# Editing a minibinder against DNA-deoxyinosine glycosylase

Target, a bacterial DNA-deoxyinosine glycosylase: MQIHSFGPIVDENSKVLILGSIPGVKSLEKNQYYGHPRNQFWKIIYTMFDEKVEEDYEKKVRFLLTHKIALWDVVKSCYREGSLDSNIKKPEINDFGMLFSKYPNIKFIFFNGSKAEEIFKRKVDKELVRGKQLFRLPSTSPARAISFNEKLKYWMKIKEYLKE

Starting binder, 87 residues: MPELSPPSRRLLERAREIRRRSRGEERVQQLVRVLREHVAFLRASSPENREAGDNLAAYTAEMVREFRGGRISDEDFLEFALEVFAD

Modelled complex:
């Protein structure tokens, strides 16, 4: 089945870009980033700023933008035989040249999991990220079996780069 | 990035062996045993890892139901099992 990712959450003030690989089944059903109930992404984001997760998705979008965090996925479209990243076939990559040209304040890229990083580094021209710093974070996927606090420890690095 | 403990690394190697040696229902049954051992290891190691163990137990049950219901393949279940130990 052919899968299409969402458009980016981004504005002119965004400094940090978080990239997943492609939306999972639950996210596609809800038309929301990280929609699986067991995905800890939103809980991690809010906890980074000492806030409790809000249920309203539009408020979540505004929360990211208020903190200068952009959100997208590496893959624009592909064929997938399930919900797992390892089954991605024939990936078409999002246009990062256009993204970085339009939003030049994005200086720091954080990959949510190793698959996003792998695809990005293989498919996206290295010249497009000249002058930017790239980091990999432990996946917020419910399959990633480490504690919330251990994930949070690594994810807190985002706050360090928001101060720059 | 978090590193795997020696017990967890041995479980990952068992999952890779299962990938090479089995398919279908048999593969899933063997992977469930690996995942249950990992749950037990996590639950026994620390209060923080008990949480991770509980979450893994719950998600494994969900993935078994998806496999039994025909919504995911044994290849999908295998990739879930390997993702549990992602490097």
């Amino acid at each position: 089945m052919q899968i299409h990712s969402f458009g980016p959450i981004v504005d002119e003030n965004s400094k940090v870009l978080i990239l997943g690989s492609i939306p999972g089944v639950k996210s596609l059903e809800k038309n929301q980033y990280y929609g699986h109930p067991r995905n800890q992404f939103w809980k991690i984001i809010y906890t980074m700023f000492d806030e409790k997760v809000e249920e309203d998705y539009e408020k979540k979008v505004r929360f990211l933008l208020t903190h200068k965090i952009a959100l997208w996925d590496v893959v624009k479209s592909c064929y997938r035989e399930g919900s797992l990243d390892s089954n991605i076939k024939k990936p078409e990559i999002n246009d990062f040249g256009m993204l970085f040209s339009k939003y030049p304040n994005i200086k720091f890229i954080f990959f949510n999991g190793s698959k996003a990083e792998e695809i990005f580094k293989r498919k996206v021209d290295k010249e497009l990220v000249r002058g930017k710093q790239l980091f990999r974070l432990p996946s917020t996927s419910p399959a990633r079996a480490i504690s919330f606090n251990e994930k949070l420890k690594y994810w807190m690095k985002i706050k360090e780069y928001l101060k720059e | 990035m978090p590193e795997l403990s020696p017990p967890s690394r041995r479980l990952l190697e068992r999952a890779r062996e299962i990938r090479r040696r089995s398919r279908g229902e048999e593969r899933v049954q063997q992977l469930v045993r690996v995942l249950r051992e990992h749950v037990a290891f996590l639950r026994a190691s620390s209060p923080e890892n008990r949480e991770a163990g509980d979450n893994l137990a719950a998600y494994t049950a969900e993935m078994v139901r998806e496999f039994r219901g025909g919504r995911i393949s044994d290849e999908d279940f295998l990739e879930f099992a390997l993702e549990v130990f992602a490097d």

The site consists mostly of target loops, including P138 to S147, H36 and R38, and L84 to N87, with helical residues such as Q40, N149 and Y154 alongside. The binder meets it with helices 3 and 4 and both ends of its chain.

All structures and binding outcomes here are computed, and none has been measured. Each variant edits the running best binder, initially the starting design, and is compared with it.

## L to K at position 56, Y to R at 59, E to V at 62, F to W at 80

Problem: Do these edits reduce the binder's affinity for the target?

Solution: Yes, predicted affinity falls sharply, and no reliable pose emerges. Binder L56, Y59 and F80 had covered target P142, A143 and A145, while binder E62 paired with target H36 and R38. Adding positive charge near that arginine while removing its acidic partner may be costly.

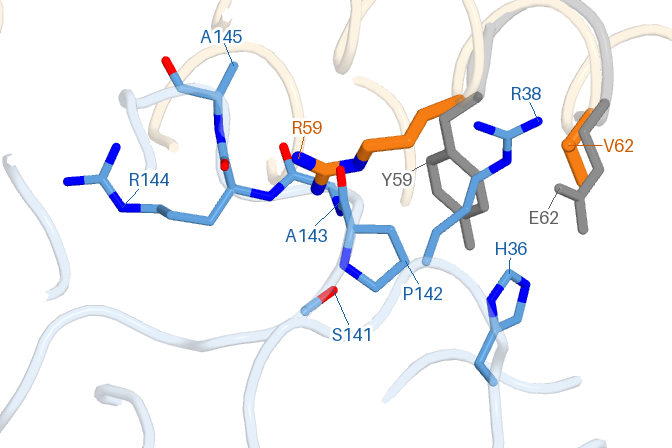
E to V at 62 and Y to R at 59 are overlaid on the earlier pose near target H36, R38 and P142, with old side chains gray, new ones orange and target residues blue. Dashes in these pictures mark polar contacts in a single prediction; the text counts only contacts that most of the models share.

## D to S at position 76

Problem: What happens to binding with this helix 4 edit?

Solution: Predicted binding is roughly unchanged. The serine hydrogen-bonds to target S86 instead of N87, and binder E62 loses its salt bridge to target R38. Neither original contact appears essential alone. The edit is not kept.

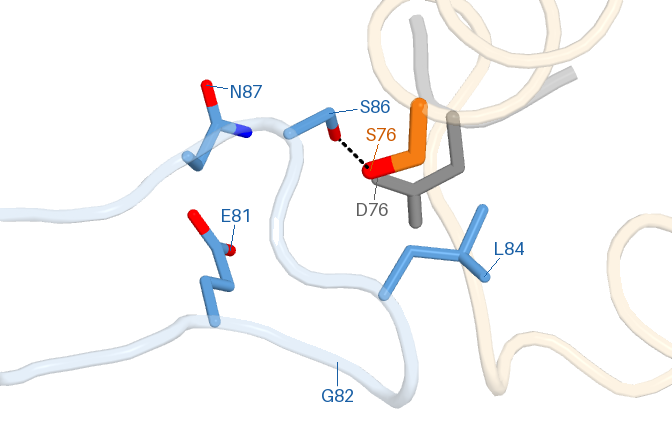
D to S at 76 is shown near target S86 and N87.

## F to K at position 80

Problem: Does this variant lose or gain affinity relative to the running best?

Solution: It loses predicted affinity. The helix 4 phenylalanine rested against target A143, whereas lysine only grazes target L84. Binder E83 also loses contact with A143. A flexible, charged side chain is probably a poor cover for this nonpolar spot.

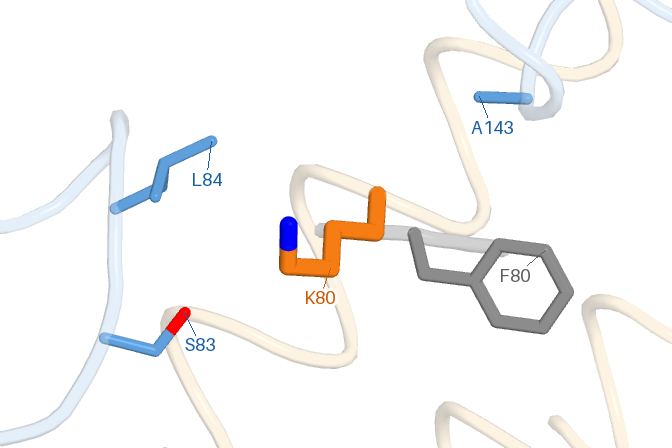
F to K at 80 is shown near target L84 and A143.

## P to I at position 2, D to E at 76, E to G at 79, D to Y at 87

Problem: Say whether these edits hurt or help binding.

Solution: They hurt, by prediction. Binder I2 keeps target Y154 but loses E150, E76 trades a hydrogen bond for packing against target S86, and G79 scarcely reaches that serine. Binder Y87 settles against target P138 while binder M1 loses R136 to P138, suggesting that the chain ends compete for space.

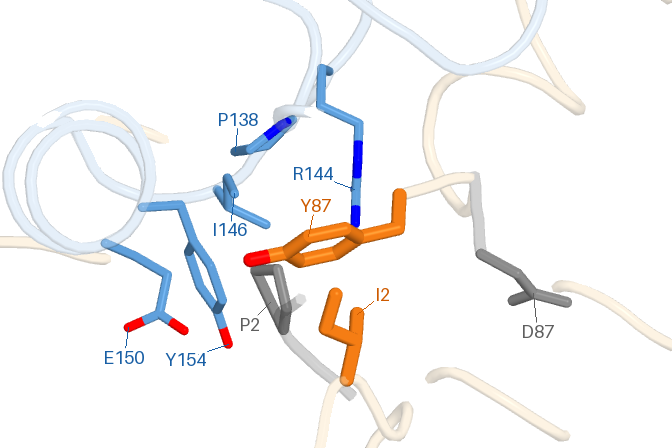
D to Y at 87 and P to I at 2 appear near target P138 and Y154, with the old binder overlaid on the new pose.

## L to Y at position 42

Problem: Rate this helix 2 edit: helps, hurts, or neutral?

Solution: It is predicted to hurt. Leucine only brushed target A145, while tyrosine lies against it and hydrogen-bonds to its backbone. Binder D87 also gains a backbone hydrogen bond to target R144. These gains leave the decline unexplained.

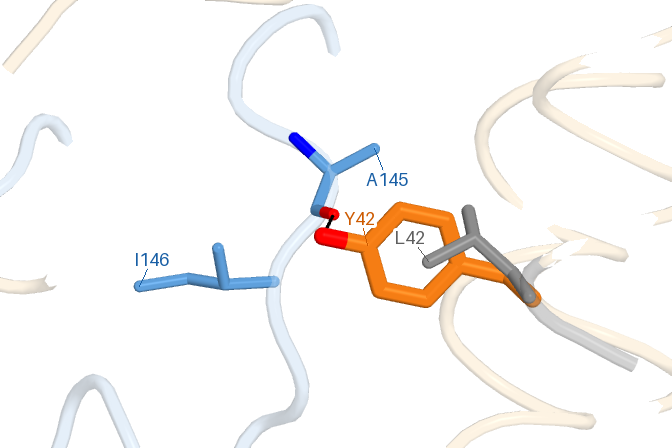
L to Y at 42 is shown near target A145 and I146.

## E to I at position 48, E to K at 51, E to L at 79, E to L at 83

Problem: Does replacing these glutamates reduce affinity?

Solution: Yes, computed affinity drops steeply, with no dependable pose. Binder E48 and E51 lightly touched target S147 to N149, E79 met target S86, and E83 hydrogen-bonded to target S141. Losing four acids may suit this polar, arginine-bearing site poorly.

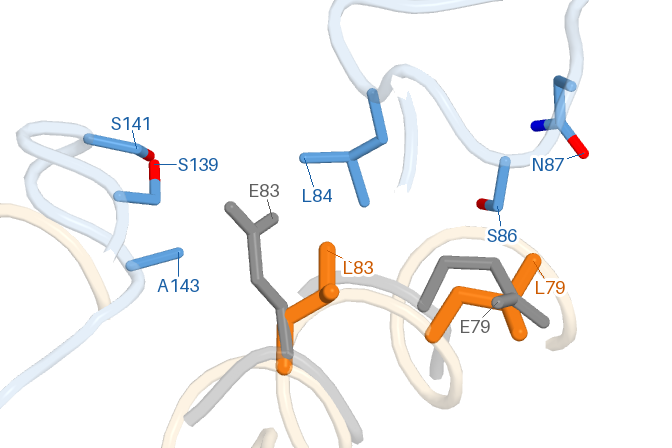
E to L at 83 and 79 is shown near target S86, S141 and A143.

## E to R at position 51, A to M at 58, D to N at 76, E to Q at 83

Problem: What happens to binding if we make these edits?

Solution: Little changes in the prediction, and they are not kept. Binder M58 leans on target R38, and N76 hydrogen-bonds to the backbone of target L84 instead of to N87. Binder R51 finds no lasting partner, and Q83 keeps target A143 but loses S141. Gains and losses may cancel.

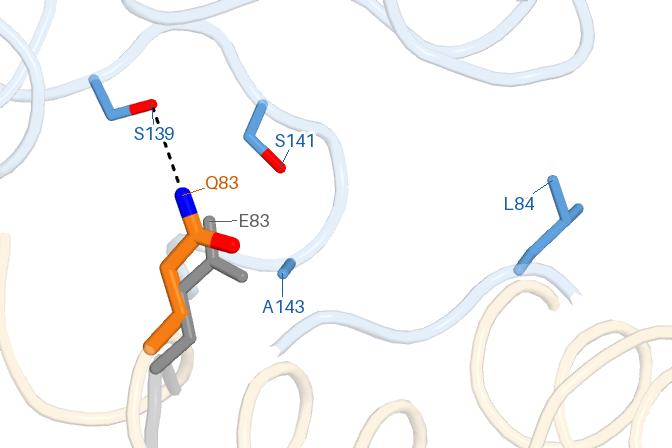
E to Q at 83 is shown near target S141 and A143.

## A to K at position 86

Problem: Does this variant lose or gain affinity?

Solution: It gains predicted affinity and becomes the running best. In the binder's tail, A86 made a backbone hydrogen bond to target R144. Lysine only skims that arginine, and binder V84 now supplies such a bond. The benefit may come from repositioning the tail.

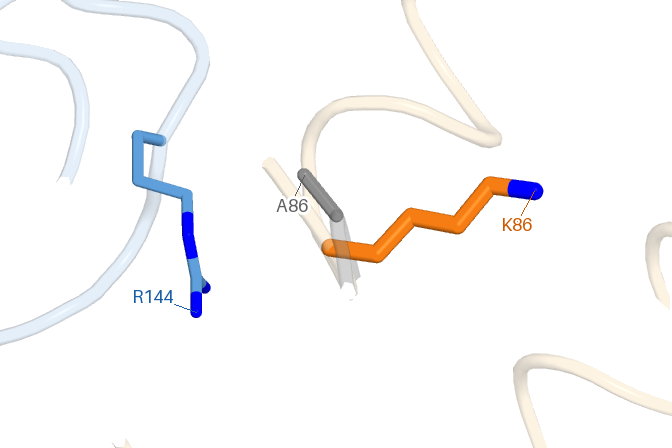
A to K at 86 is shown beside target R144.

## N to D at position 55, M to F at 63, E to D at 79, F to M at 80

Problem: Say whether this combination hurts or helps binding.

Solution: It hurts predicted binding badly. Binder D55 turns a hydrogen bond with target R38 into a salt bridge, while F63 and D79 keep their partners. However, binder M80 loses target L84 and hardly reaches A143, and binder E83 loses its bond to target S141. Removing the ring at 80 is again a plausible cause, though not isolated here.

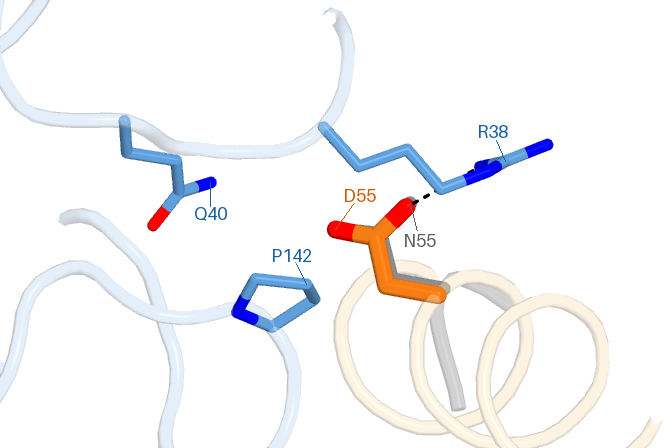
N to D at 55 is shown near target R38 and Q40.

## F to Y at position 41, Y to F at 59, E to H at 83, K to V at 86

Problem: Rate these edits: help, hurt, or neutral?

Solution: They help predicted binding, and all four carry forward. Binder F59 retains target H36, P142 and A143 and adds R38. Binder H83 hydrogen-bonds to target S139 instead of S141 and removes a negative charge near target D85, possibly easing repulsion. Binder Y41 and V86 make little or no contact, while F85 gains a backbone bond to target R144. No single edit can claim the credit.

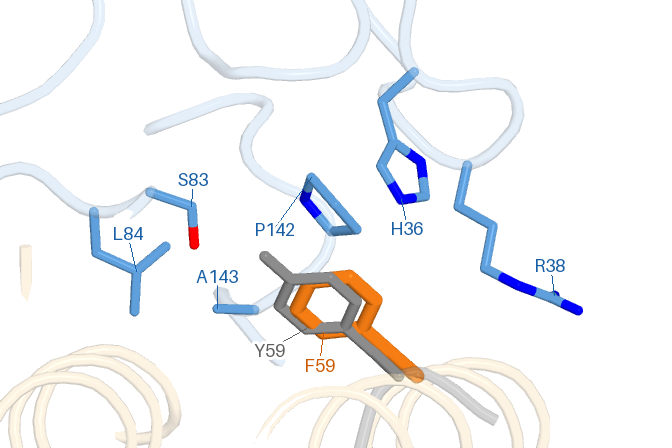
Y to F at 59 is shown near target H36, R38, P142 and A143.

## P to M at position 2, E to K at 51, L to F at 56, E to D at 75

Problem: Do these edits reduce affinity?

Solution: Yes, modelled affinity falls greatly, and the pose becomes uncertain. Binder P2 had nestled among target P138, I146, E150 and Y154. Binder E51 had come to hydrogen-bond with target Q40 and the F148 backbone, an acceptor role lysine cannot fill. A ring at binder 56 might also crowd target A145.

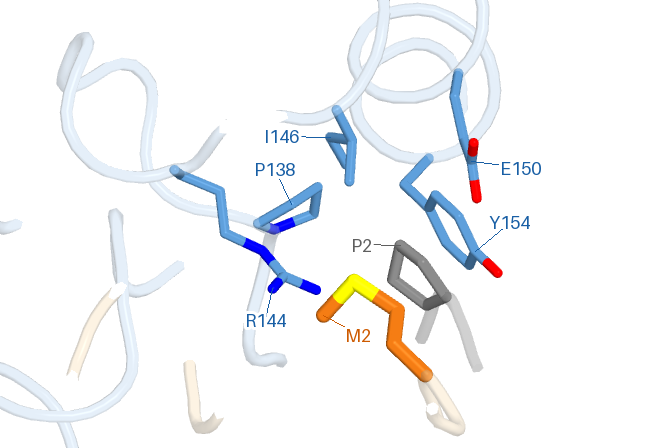
P to M at 2 is shown near target P138, I146 and Y154.

## L to A at position 42, E to A at 62, M to L at 63, D to Q at 87

Problem: What happens to binding with this set?

Solution: Predicted binding gets much weaker, with no trustworthy placement. Binder D87 had bonded to target S114 and S139 and formed a salt bridge with R144, which neutral glutamine cannot do. Binder A62 cannot reproduce the hydrogen bond to target H36, and the edits at 42 and 63 may disturb packing.

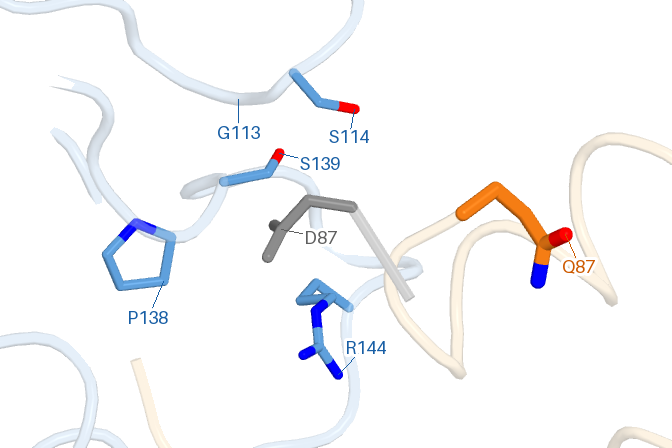
D to Q at 87 is overlaid on the earlier pose near target S114, S139 and R144.

## P to Y at position 2, H to L at 38, E to Q at 51, D to Q at 87

Problem: Does this variant lose or gain affinity?

Solution: It loses much of its predicted affinity and has no convincing pose. Binder H38 only brushed target A145. Likelier causes are a bulky ring replacing the compact binder P2 and the neutralizing of two well-connected acids, binder E51 and D87.

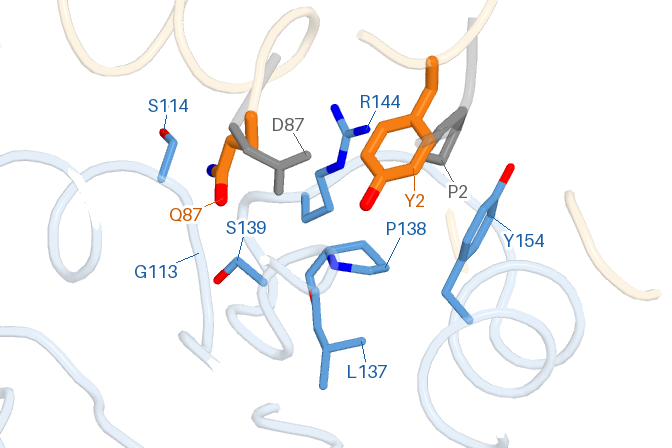
D to Q at 87 and P to Y at 2 appear near target P138, R144 and Y154.

## M to Q at position 1, E to V at 48, E to Q at 51, V to E at 86

Problem: Say whether these edits hurt or help binding.

Solution: They hurt greatly in the prediction. Binder Q1 only skims target R136 to P138, where methionine lay snugly. Binder V48 loses the hydrogen bond to target N149, and Q51 loses those to target Q40 and F148. Binder E86 forms no salt bridge with nearby target R144. Several anchors seem to loosen together.

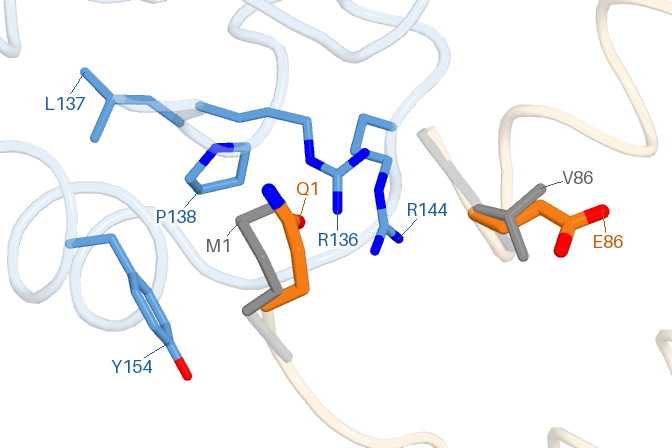
M to Q at 1 and V to E at 86 appear near target R136, P138 and R144.

## L to F at position 42, E to G at 51, F to Q at 59, F to H at 85

Problem: Rate this set: helps, hurts, or neutral?

Solution: It hurts predicted binding severely, leaving the pose unresolved. Binder Q59 lacks the ring that spanned target H36, R38, P142 and A143. Binder G51 has no side chain for hydrogen bonding and may destabilize helix 3. The roles of the other edits are unclear.

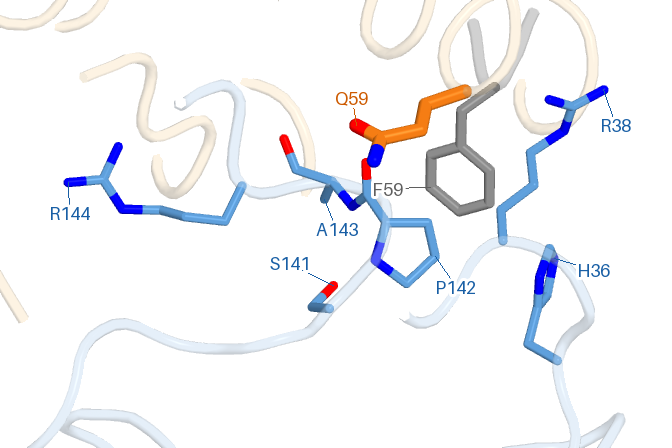
F to Q at 59 is overlaid on the earlier pose near target H36, R38 and P142.

## L to M at position 56, E to K at 62, E to K at 75, V to N at 84

Problem: Do these edits reduce affinity?

Solution: Yes, expected affinity drops sharply, and no firm pose is found. Lysine at binder 62 may be repelled by target R38. Binder V84 bonded to target R144 and A145 through its backbone, which asparagine could shift. Binder M56 also changes the cover over target A145.

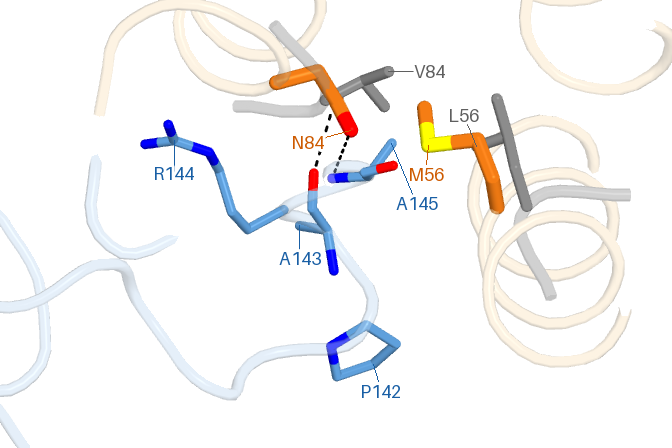
V to N at 84 and L to M at 56 appear near target R144 and A145.

## R to Q at position 36, E to D at 48, N to Q at 55, T to S at 60

Problem: What happens to binding with these edits?

Solution: Predicted binding improves, and all four are kept. Binder D48 preserves the hydrogen bond and packing with target N149, and Q55 brushes target R38 as well as Q40. Binder positions 36 and 60 have no persistent target contact before or after. Such small differences do not explain the gain.

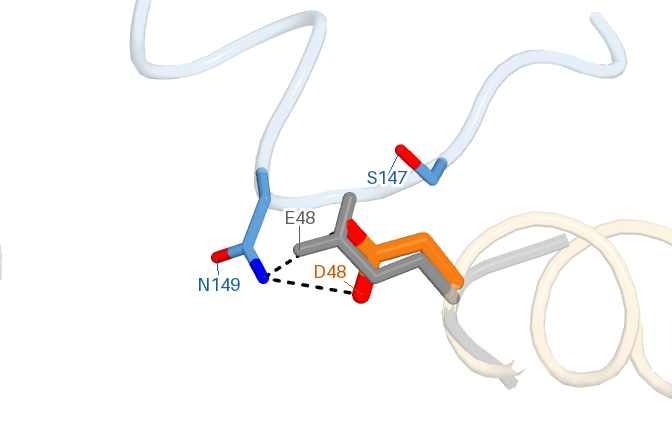
E to D at 48 is shown near target S147 and N149.

## What this target wants from a binder

This last variant is the overall best, predicted to bind far better than the starting design: MPELSPPSRRLLERAREIRRRSRGEERVQQLVRVLQEHVAYLRASSPDNREAGDQLAAFSAEMVREFRGGRISDEDFLEFALHVFVD

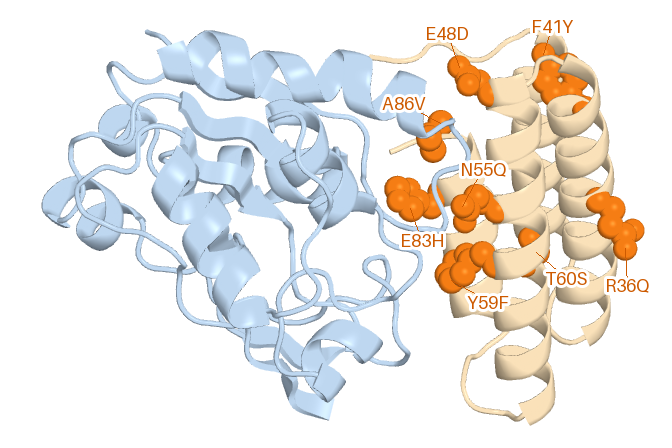
The final complex shows the target in pale blue, the binder in pale orange and side chains that differ from the start as orange spheres.

The predictions favor nonpolar cover over target P142 to A145, with aromatic rings at binder 59 and 80 and leucine at 56. Binder M1 and P2 cover the neighboring patch around target P138 and Y154. Of these positions, only 80 is tested alone.

Around that center, they favor acids at binder 48 for target N149, 51 for Q40 and F148, 62 for H36 and R38, and 87 for R144. Binder H83 hydrogen-bonds to target S139, and the backbone of binder 84 and 85 holds target R144 and A145. Binder 76 tolerates another small polar residue.

The predictions discourage lysine at binder 80, tyrosine at 42, and combinations that strip the acids or replace the rings with flexible side chains, although grouped edits leave individual blame uncertain. An extra hydrogen bond or salt bridge does not by itself ensure better predicted binding.